Biochemist: The surface in question is a patch made mostly of loops on a ricin B lectin domain-containing protein from Rhizoctonia solani.

The target is: MSIEQGKYFIKSLGSESLWVGVGPVPPVYPPYPSPLRGVVDQIRDPITVTPVGGDNYTLKIGRTAIGHDEEGIVRLVHYGDQDVKWAIDRGNGEGQFRIKIPNSDKYWTHSGEAFEPIRLEGANGEKTQLWKFESVN

The starting nanobody is: EVQLVESGGGLVQAGGSLRLFCAASGFTEGYLFIAWLRQAPGKRREWVALIIYDGETLYADSVKDRFTISRDNAKNTVSLQMNSLKPEDTAIYFCARNDEDYNILWGQGTQVTVSS

Predicted structure:
């Protein structure tokens, strides 16, 4: 099942109450290339999800793309990486999704501890790699 | 090197008050988040209070209206005033900040024990 274009809050299923966000960083321009983290709901970020073919998507906070670094940290990226793509496919349960680098075994993984970065790790079969997308209305 | 040192913990009777302090060294002043978290025995570390970049304060529901986070920029310290303490507030309390590269830095923690 595909995700329709729109803005979403993304929730970690590996924790009781953590959401995707960059944390309480200053809103400067250009934005810091901050890691994406598991954050409390009061500071979660709306993420623009845009289908780009197949099960692939671009993800943005504001105008800034979500990508990754060479250490496997999911983070905001600047200039020259505008077409960073993510594969989003169904998990094992209803409304559950996994997010990874396309054609790879590198999944968005969160430890469940507040403010820890989201890391790219091999498939582990755990809720730490499962996500829900809740539409921002 | 940036370091965080918590202090002010101790033993207090239920209904009492404590003030915790977090002193930072090695930082230049900037727009950094500051948080207090706590960890009770056998439990995951949970957030308690935070100051976001614009000075707004946020609190976990379990401590709202009892705890107050504040910052003294002149002394480069943050405090957590804890009132109406309950036995369930017993935990090791940690101060956390991001550095300029947005890594999360933790102190060693200070023990708070609330006796019934």
């Amino acid at each position: 099942m595909s995700i329709e274009q729109g803005k979403y809050f993304i929730k970690s299923l590996g924790s009781e109450s953590l959401w995707v966000g960059v944390g309480p960083v200053p809103p400067v321009y250009p934005p810091y290339p901050s890691p994406l983290r598991g954050v409390v709901d009061q500071i979660r970020d709306p993420i623009t999800v845009t289908p780009v073919g197949g099960d692939n998507y671009t993800l943005k906070i504001g105008r800034t793309a979500i990508g990754h670094d060479e250490e496997g940290i999911v983070r905001l990226v600047h200039y020259g990486d505008q077409d960073v793509k993510w594969a989003i496919d169904r998990g094992n349960g209803e409304g559950q999704f996994r997010i990874k680098i396309p054609n790879s075994d590198k999944y968005w993984t969160h430890s469940g501890e507040a403010f820890e970065p989201i890391r790219l790790e091999g498939a582990n079969g755990e809720k730490t790699q499962l996500w829900k997308f809740e539409s921002v209305n | 090197e940036v370091q965080l040192v918590e202090s002010g913990g101790g033993l207090v009777q239920a209904g009492g008050s404590l003030r915790l302090f977090c002193a930072a060294s090695g930082f230049t002043e900037g727009y950094l988040f500051i948080a207090w978290l706590r960890q009770a025995p056998g439990k995951r570390r949970e957030w308690v209070a935070l100051i976001i970049y614009d000075g707004e304060t946020l609190y976990a529901d379990s401590v709202k209206d009892r705890f107050t986070i504040s910052r003294d920029n002149a002394k480069n310290t943050v405090s957590l005033q804890m009132n109406s303490l309950k036995p369930e507030d017993t935990a090791i309390y940690f101060c956390a900040r991001n550095d300029e590269d947005y890594n999360i830095l933790w102190g060693q923690g200070t023990q708070v024990t609330v006796s019934s």

Structural biologist: Every structure here, and every gain, loss or tie, is computed rather than measured. Numbering is sequential along each chain, not an antibody scheme.

Biochemist: The starting binder has no reliable pose, so its contacts are unknown. If Tyr31Val/Leu50Trp, in CDR1 and CDR2, were the only difference, would binding remain the same?

Structural biologist: No, predicted binding decreases. The pose stays uncertain, so contacts cannot explain why.

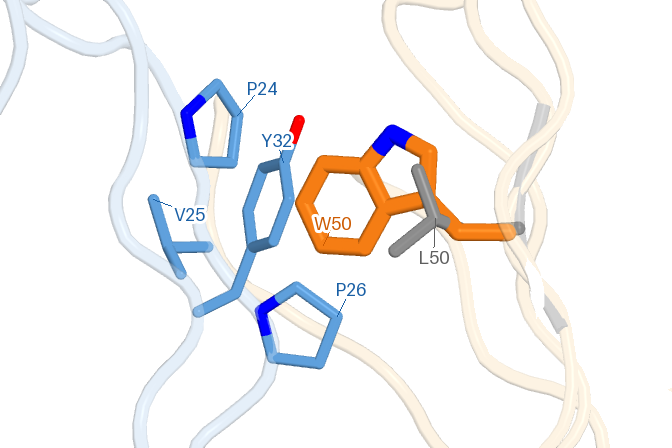
Leu50Trp overlaid near target Pro24, Val25, Pro26 and Tyr32, with the old side chain gray, the new orange and the target blue. Here and below, any dashes link polar atoms that lie close in one sampled model; the text counts only contacts that most of the models share.

Biochemist: Explain what Tyr31Ile/Tyr102Gly, in CDR1 and CDR3, does to binding.

Structural biologist: It enhances predicted binding and becomes the incumbent, our best so far. The Gly102 backbone hydrogen-bonds to target Tyr32 and Arg37, while Ile31 makes no lasting contact. Removing a ring may let CDR3 approach, though either change could contribute.

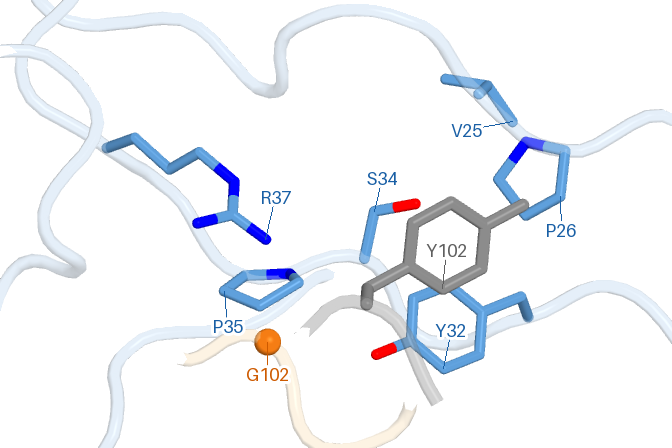
Tyr102Gly near target Tyr32, Ser34 and Arg37.

Biochemist: In CDR2, Ile52 and Tyr53 rest against target Pro24; Tyr53 also meets Val25 and Pro27 and hydrogen-bonds to the Val25 backbone. Does Ile52Tyr/Tyr53Ala/Gly102Ser improve or worsen binding?

Structural biologist: It greatly worsens predicted binding, leaving no dependable pose. Losing a ring against the prolines is one plausible cause.

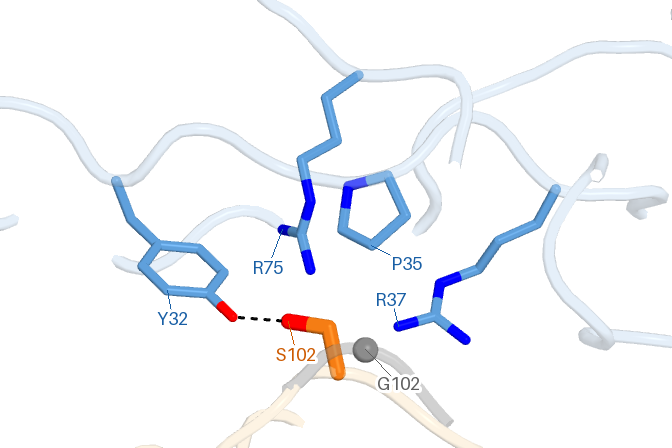
Gly102Ser near target Tyr32, Pro35 and Arg37.

Biochemist: Binder Leu50 grazes target Ile43 and Phe115, Asp101's backbone bonds to Arg75, and Ile104 lies against Phe115 and Glu116. Rate Leu50Phe/Asp101Phe/Ile104Val for affinity.

Structural biologist: Strongly negative, as modelled. No clear pose emerges, so I cannot single out a cause.

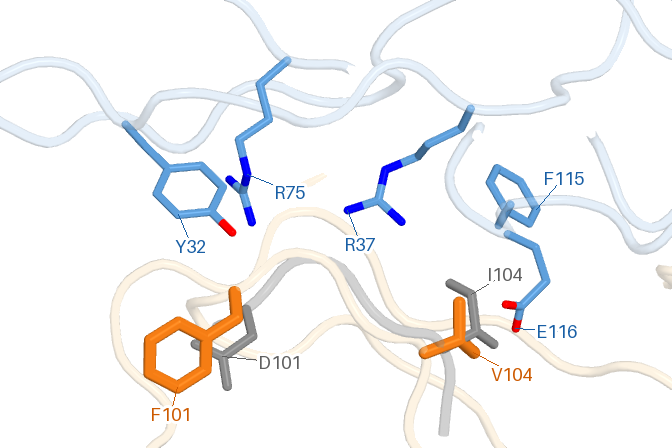
Ile104Val and Asp101Phe near target Arg75, Phe115 and Glu116.

Biochemist: Binder Phe33 meets target Pro24 and Phe115, Ala35 skims Phe115, and Asn98 brushes Arg37. Would Phe33Tyr/Ala35Phe/Asn98Tyr strengthen the grip?

Structural biologist: No, the predicted grip weakens and placement becomes uncertain. Three larger side chains may crowd the interface.

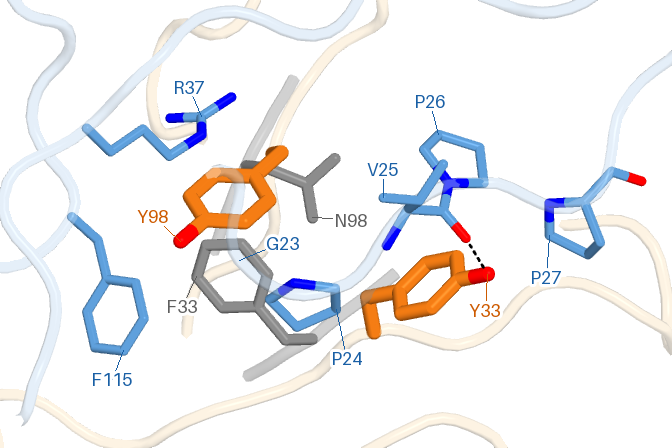
Phe33Tyr and Asn98Tyr near target Pro24, Arg37 and Phe115.

Biochemist: Does Leu50Ile/Tyr53Leu push affinity up or down? It alters the light contact with target Ile43 and Phe115, and the ring against the prolines.

Structural biologist: Far down, by prediction, without a settled pose. Leucine lacks tyrosine's flat face and hydroxyl, which may matter, but position 50 changes too.

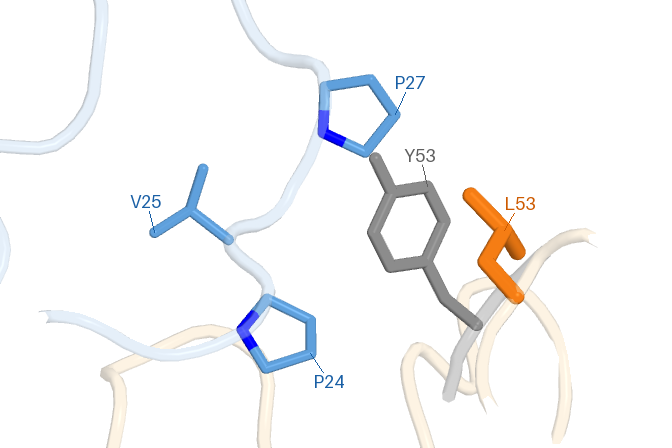
Tyr53Leu near target Pro24, Val25 and Pro27.

Biochemist: Binder Ala35 and Tyr59 only graze target Phe115 and Gln42, respectively, and Glu100's backbone bonds to Tyr32. With Ala35Val/Tyr59Arg/Glu100Ser, would binding remain the same?

Structural biologist: No, it is expected to decrease. Val35 presses against Phe115, Ser100 keeps the backbone bond, and Arg59 finds no regular partner. These contacts don't explain the loss.

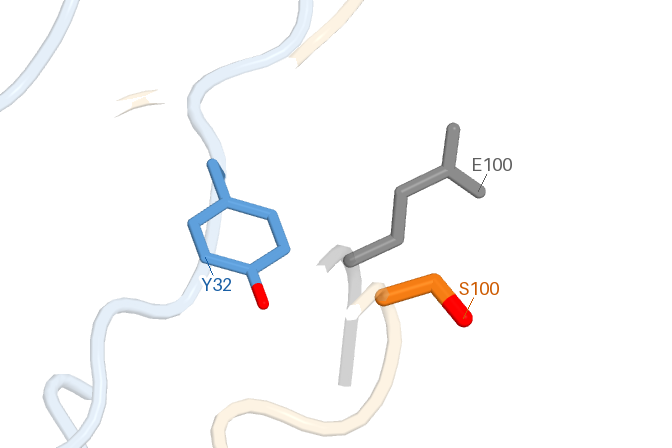
Glu100Ser beside target Tyr32.

Biochemist: Binder Gly102 bonds to target Tyr32 and Arg37, and Ile104 covers Phe115 and Glu116. What does Gly102Gln/Ile104Ala do?

Structural biologist: It leaves predicted binding about unchanged, so the incumbent stays. The pose differs: Gln102 meets target Val22, Ile61 and Leu76 and hydrogen-bonds to Asp45, while Ala104 meets Val25 and Pro27. The new contacts may offset those lost.

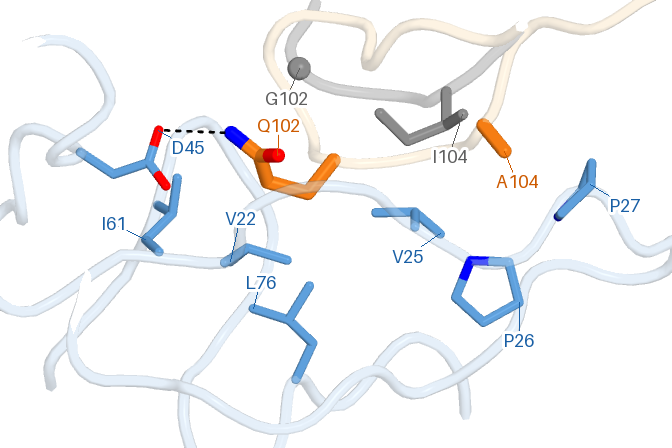
Gly102Gln/Ile104Ala near target Val22, Val25 and Asp45, with the old binder laid onto the new pose.

Biochemist: Binder Ile34 has no consistent contact, Leu58 leans on target Gln42, and Asp101 has its backbone bond to Arg75. Does Ile34Thr/Leu58Phe/Asp101Arg improve or worsen binding?

Structural biologist: It improves computed binding, making this the incumbent. Phe58 spans target Gln42 and Ile43, Arg101 lies against Tyr32, and Thr34 has no steady partner. Binder Asn98 now hydrogen-bonds to Arg37, and Glu100 trades its backbone bond to Tyr32 for side-chain bonding and packing. Broader coverage plausibly helps.

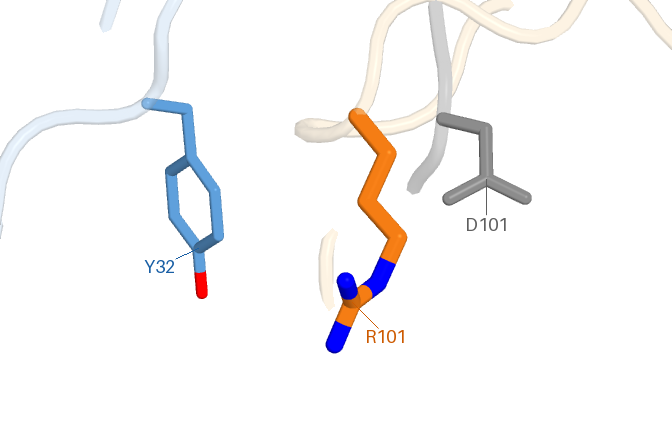
Asp101Arg beside target Tyr32, with the old binder laid onto the new pose.

Biochemist: Given those bonds from Asn98 and Glu100, and Asn103 brushing target Arg37, how do you rate Asn98Gln/Glu100Leu/Asn103Asp?

Structural biologist: Negative for predicted affinity. All three new residues make only glancing contact, and binder Leu50 loses its packing with Phe115, though Arg101 gains a backbone bond to Tyr32. Losing two side-chain hydrogen bonds probably contributes.

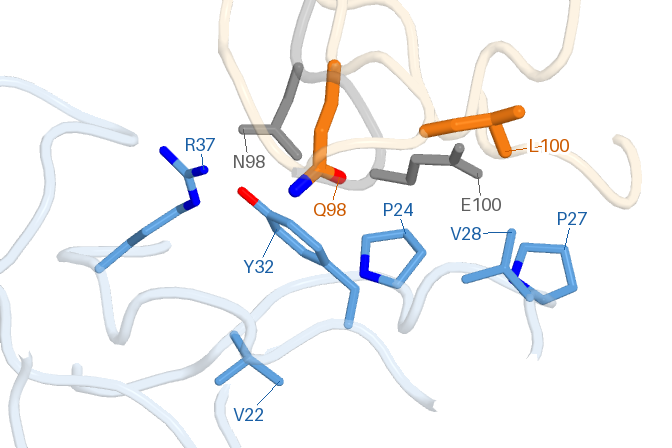
Glu100Leu and Asn98Gln near target Val22, Tyr32 and Arg37.

Biochemist: Binder Leu32 rests on target Pro26, while Asn98 and Glu100 hold Arg37 and Tyr32. Would Leu32Arg/Asn98Met/Glu100Arg strengthen the grip?

Structural biologist: Yes, greatly, in the model, and this variant becomes the incumbent. Arg32 runs along target Gly23, Pro24 and Val25, hydrogen-bonding to Ser34 and the Val22 backbone. Met98 covers Val22 and Gly23, and Arg100 meets Tyr29. In the framework, Leu37 gains target Phe115, and Arg44 replaces Arg45 against Glu113. Long, flexible side chains seem to suit these loops, although no change is isolated.

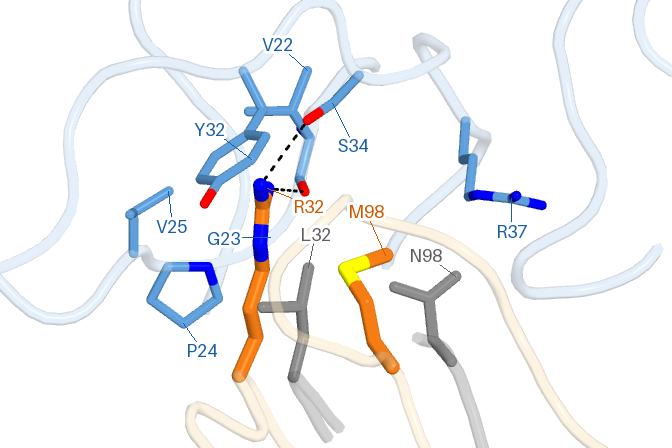
Leu32Arg and Asn98Met near target Val22, Gly23, Pro24 and Ser34.

Biochemist: Binder Phe33 now touches target Ile43 and Phe115, Leu50 touches Ile43, and Ile104 touches Arg37 and Phe115. Does Phe33Tyr/Leu50Asn/Ile104Ala push affinity up or down?

Structural biologist: Sharply down, by prediction, with no trustworthy pose. More polar or smaller side chains probably cover this hydrophobic patch poorly.

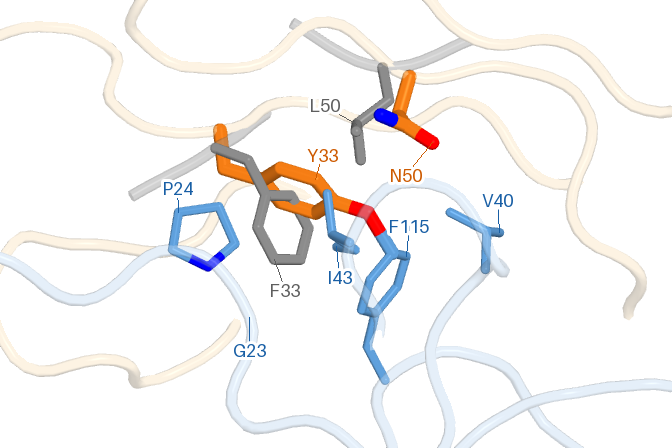
Phe33Tyr and Leu50Asn near target Ile43 and Phe115.

Biochemist: Binder Ile52 meets target Pro24, Met98 covers Val22 and Gly23, and Gly102 bonds to Arg37. Would binding stay the same with Ile52Trp/Met98Val/Gly102Leu?

Structural biologist: No, predicted binding falls steeply and the pose is unresolved. Added bulk at 52 and 102, or shorter reach at 98, could be responsible.

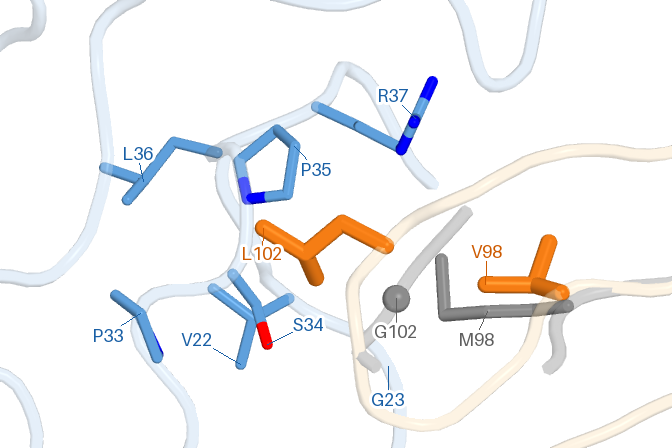
Gly102Leu and Met98Val near target Val22, Gly23 and Arg37, with the variant laid onto the earlier pose.

Biochemist: Binder Gly30 skims target Pro26 and Tyr29, Leu50 meets Ile43, and Arg101 lies on Tyr32 with a backbone bond to Ser34. Explain the effect of Gly30Leu/Leu50Gly/Arg101Asn.

Structural biologist: It severely impairs modelled binding. Asn101 still meets Tyr32 and bonds to Tyr29, but Leu30 and Gly50 lack stable contacts, and binder Arg44 loses its salt bridge with Glu113. Lost packing and charge pairing may outweigh the new hydrogen bonds.

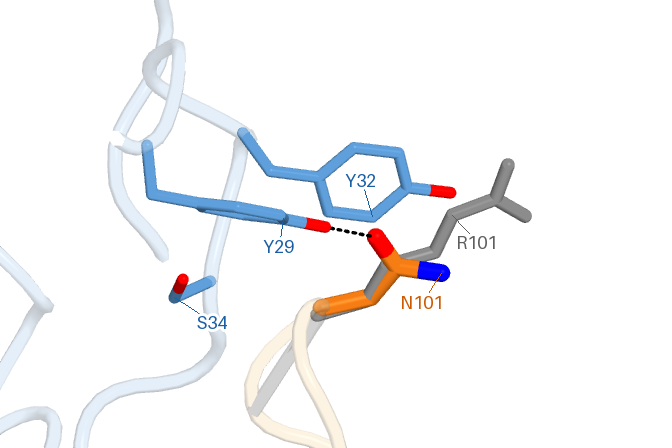
Arg101Asn near target Tyr29, Tyr32 and Ser34.

Biochemist: Binder Gly30 grazes target Tyr29, Arg100 rests against it, and Gly102 bonds to Arg37. Does Gly30Asp/Arg100Ser/Gly102Gln improve or worsen binding?

Structural biologist: Predicted binding is much worse. Gln102 keeps the backbone bond and adds contacts with target Tyr32, Ser34 and Pro35, but Ser100 only brushes Tyr32 and Asp30 has no steady partner. Binder Arg32 loses Pro24, and Phe33 loses Ile43, suggesting that local gains cost packing elsewhere.

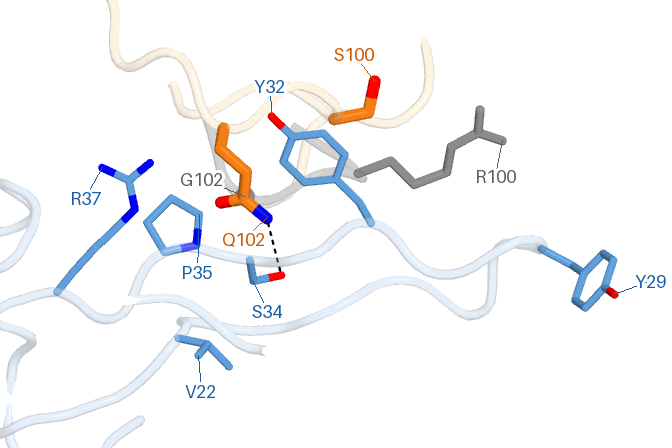
Gly102Gln and Arg100Ser near target Tyr29, Tyr32, Ser34 and Arg37.

Biochemist: Which design is best overall?

Structural biologist: The one carrying Tyr31Ile/Leu32Arg/Ile34Thr/Leu58Phe/Asn98Met/Glu100Arg/Asp101Arg/Tyr102Gly. It is predicted to bind far better than the start, with a confidently modelled interface.

Its sequence is: EVQLVESGGGLVQAGGSLRLFCAASGFTEGIRFTAWLRQAPGKRREWVALIIYDGETFYADSVKDRFTISRDNAKNTVSLQMNSLKPEDTAIYFCARMDRRGNILWGQGTQVTVSS

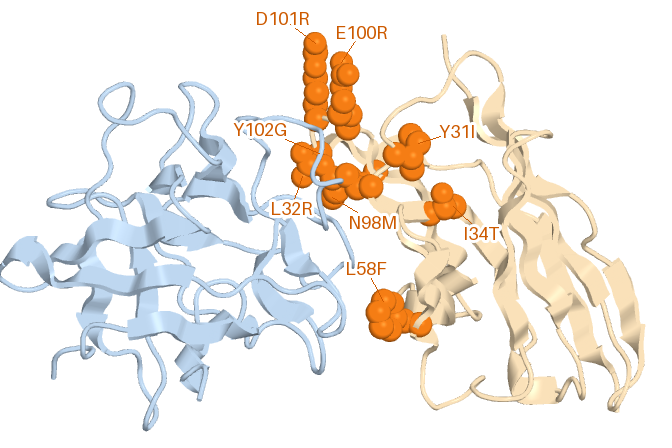
The final complex, with the target pale blue, the binder pale orange and side chains that differ from the start as orange spheres.

Biochemist: What does this target want from a binder?

Structural biologist: The predictions favor long side chains along target Val22 to Val25: binder Arg32 for packing and hydrogen bonds, and Met98 for nonpolar contact. They favor aliphatic Ile52 and aromatic Tyr53 against the prolines, Arg100 and Arg101 against target Tyr29 and Tyr32, and glycine at 102, its backbone bonded to target Arg37.

Around target Gln42, Ile43 and Phe115, they favor hydrophobic cover from binder Phe33, Leu50, Phe58 and Ile104, supported by framework Leu37, Trp47 and Trp106, with Arg44 pairing with target Glu113.

Because the changes come in groups, advice on single positions is inference. Still, the predictions disfavor removing the ring at 53, enlarging 35 or 52, adding a hydroxyl at 33, or replacing Leu50, and no variant replacing Gly102 comes out ahead.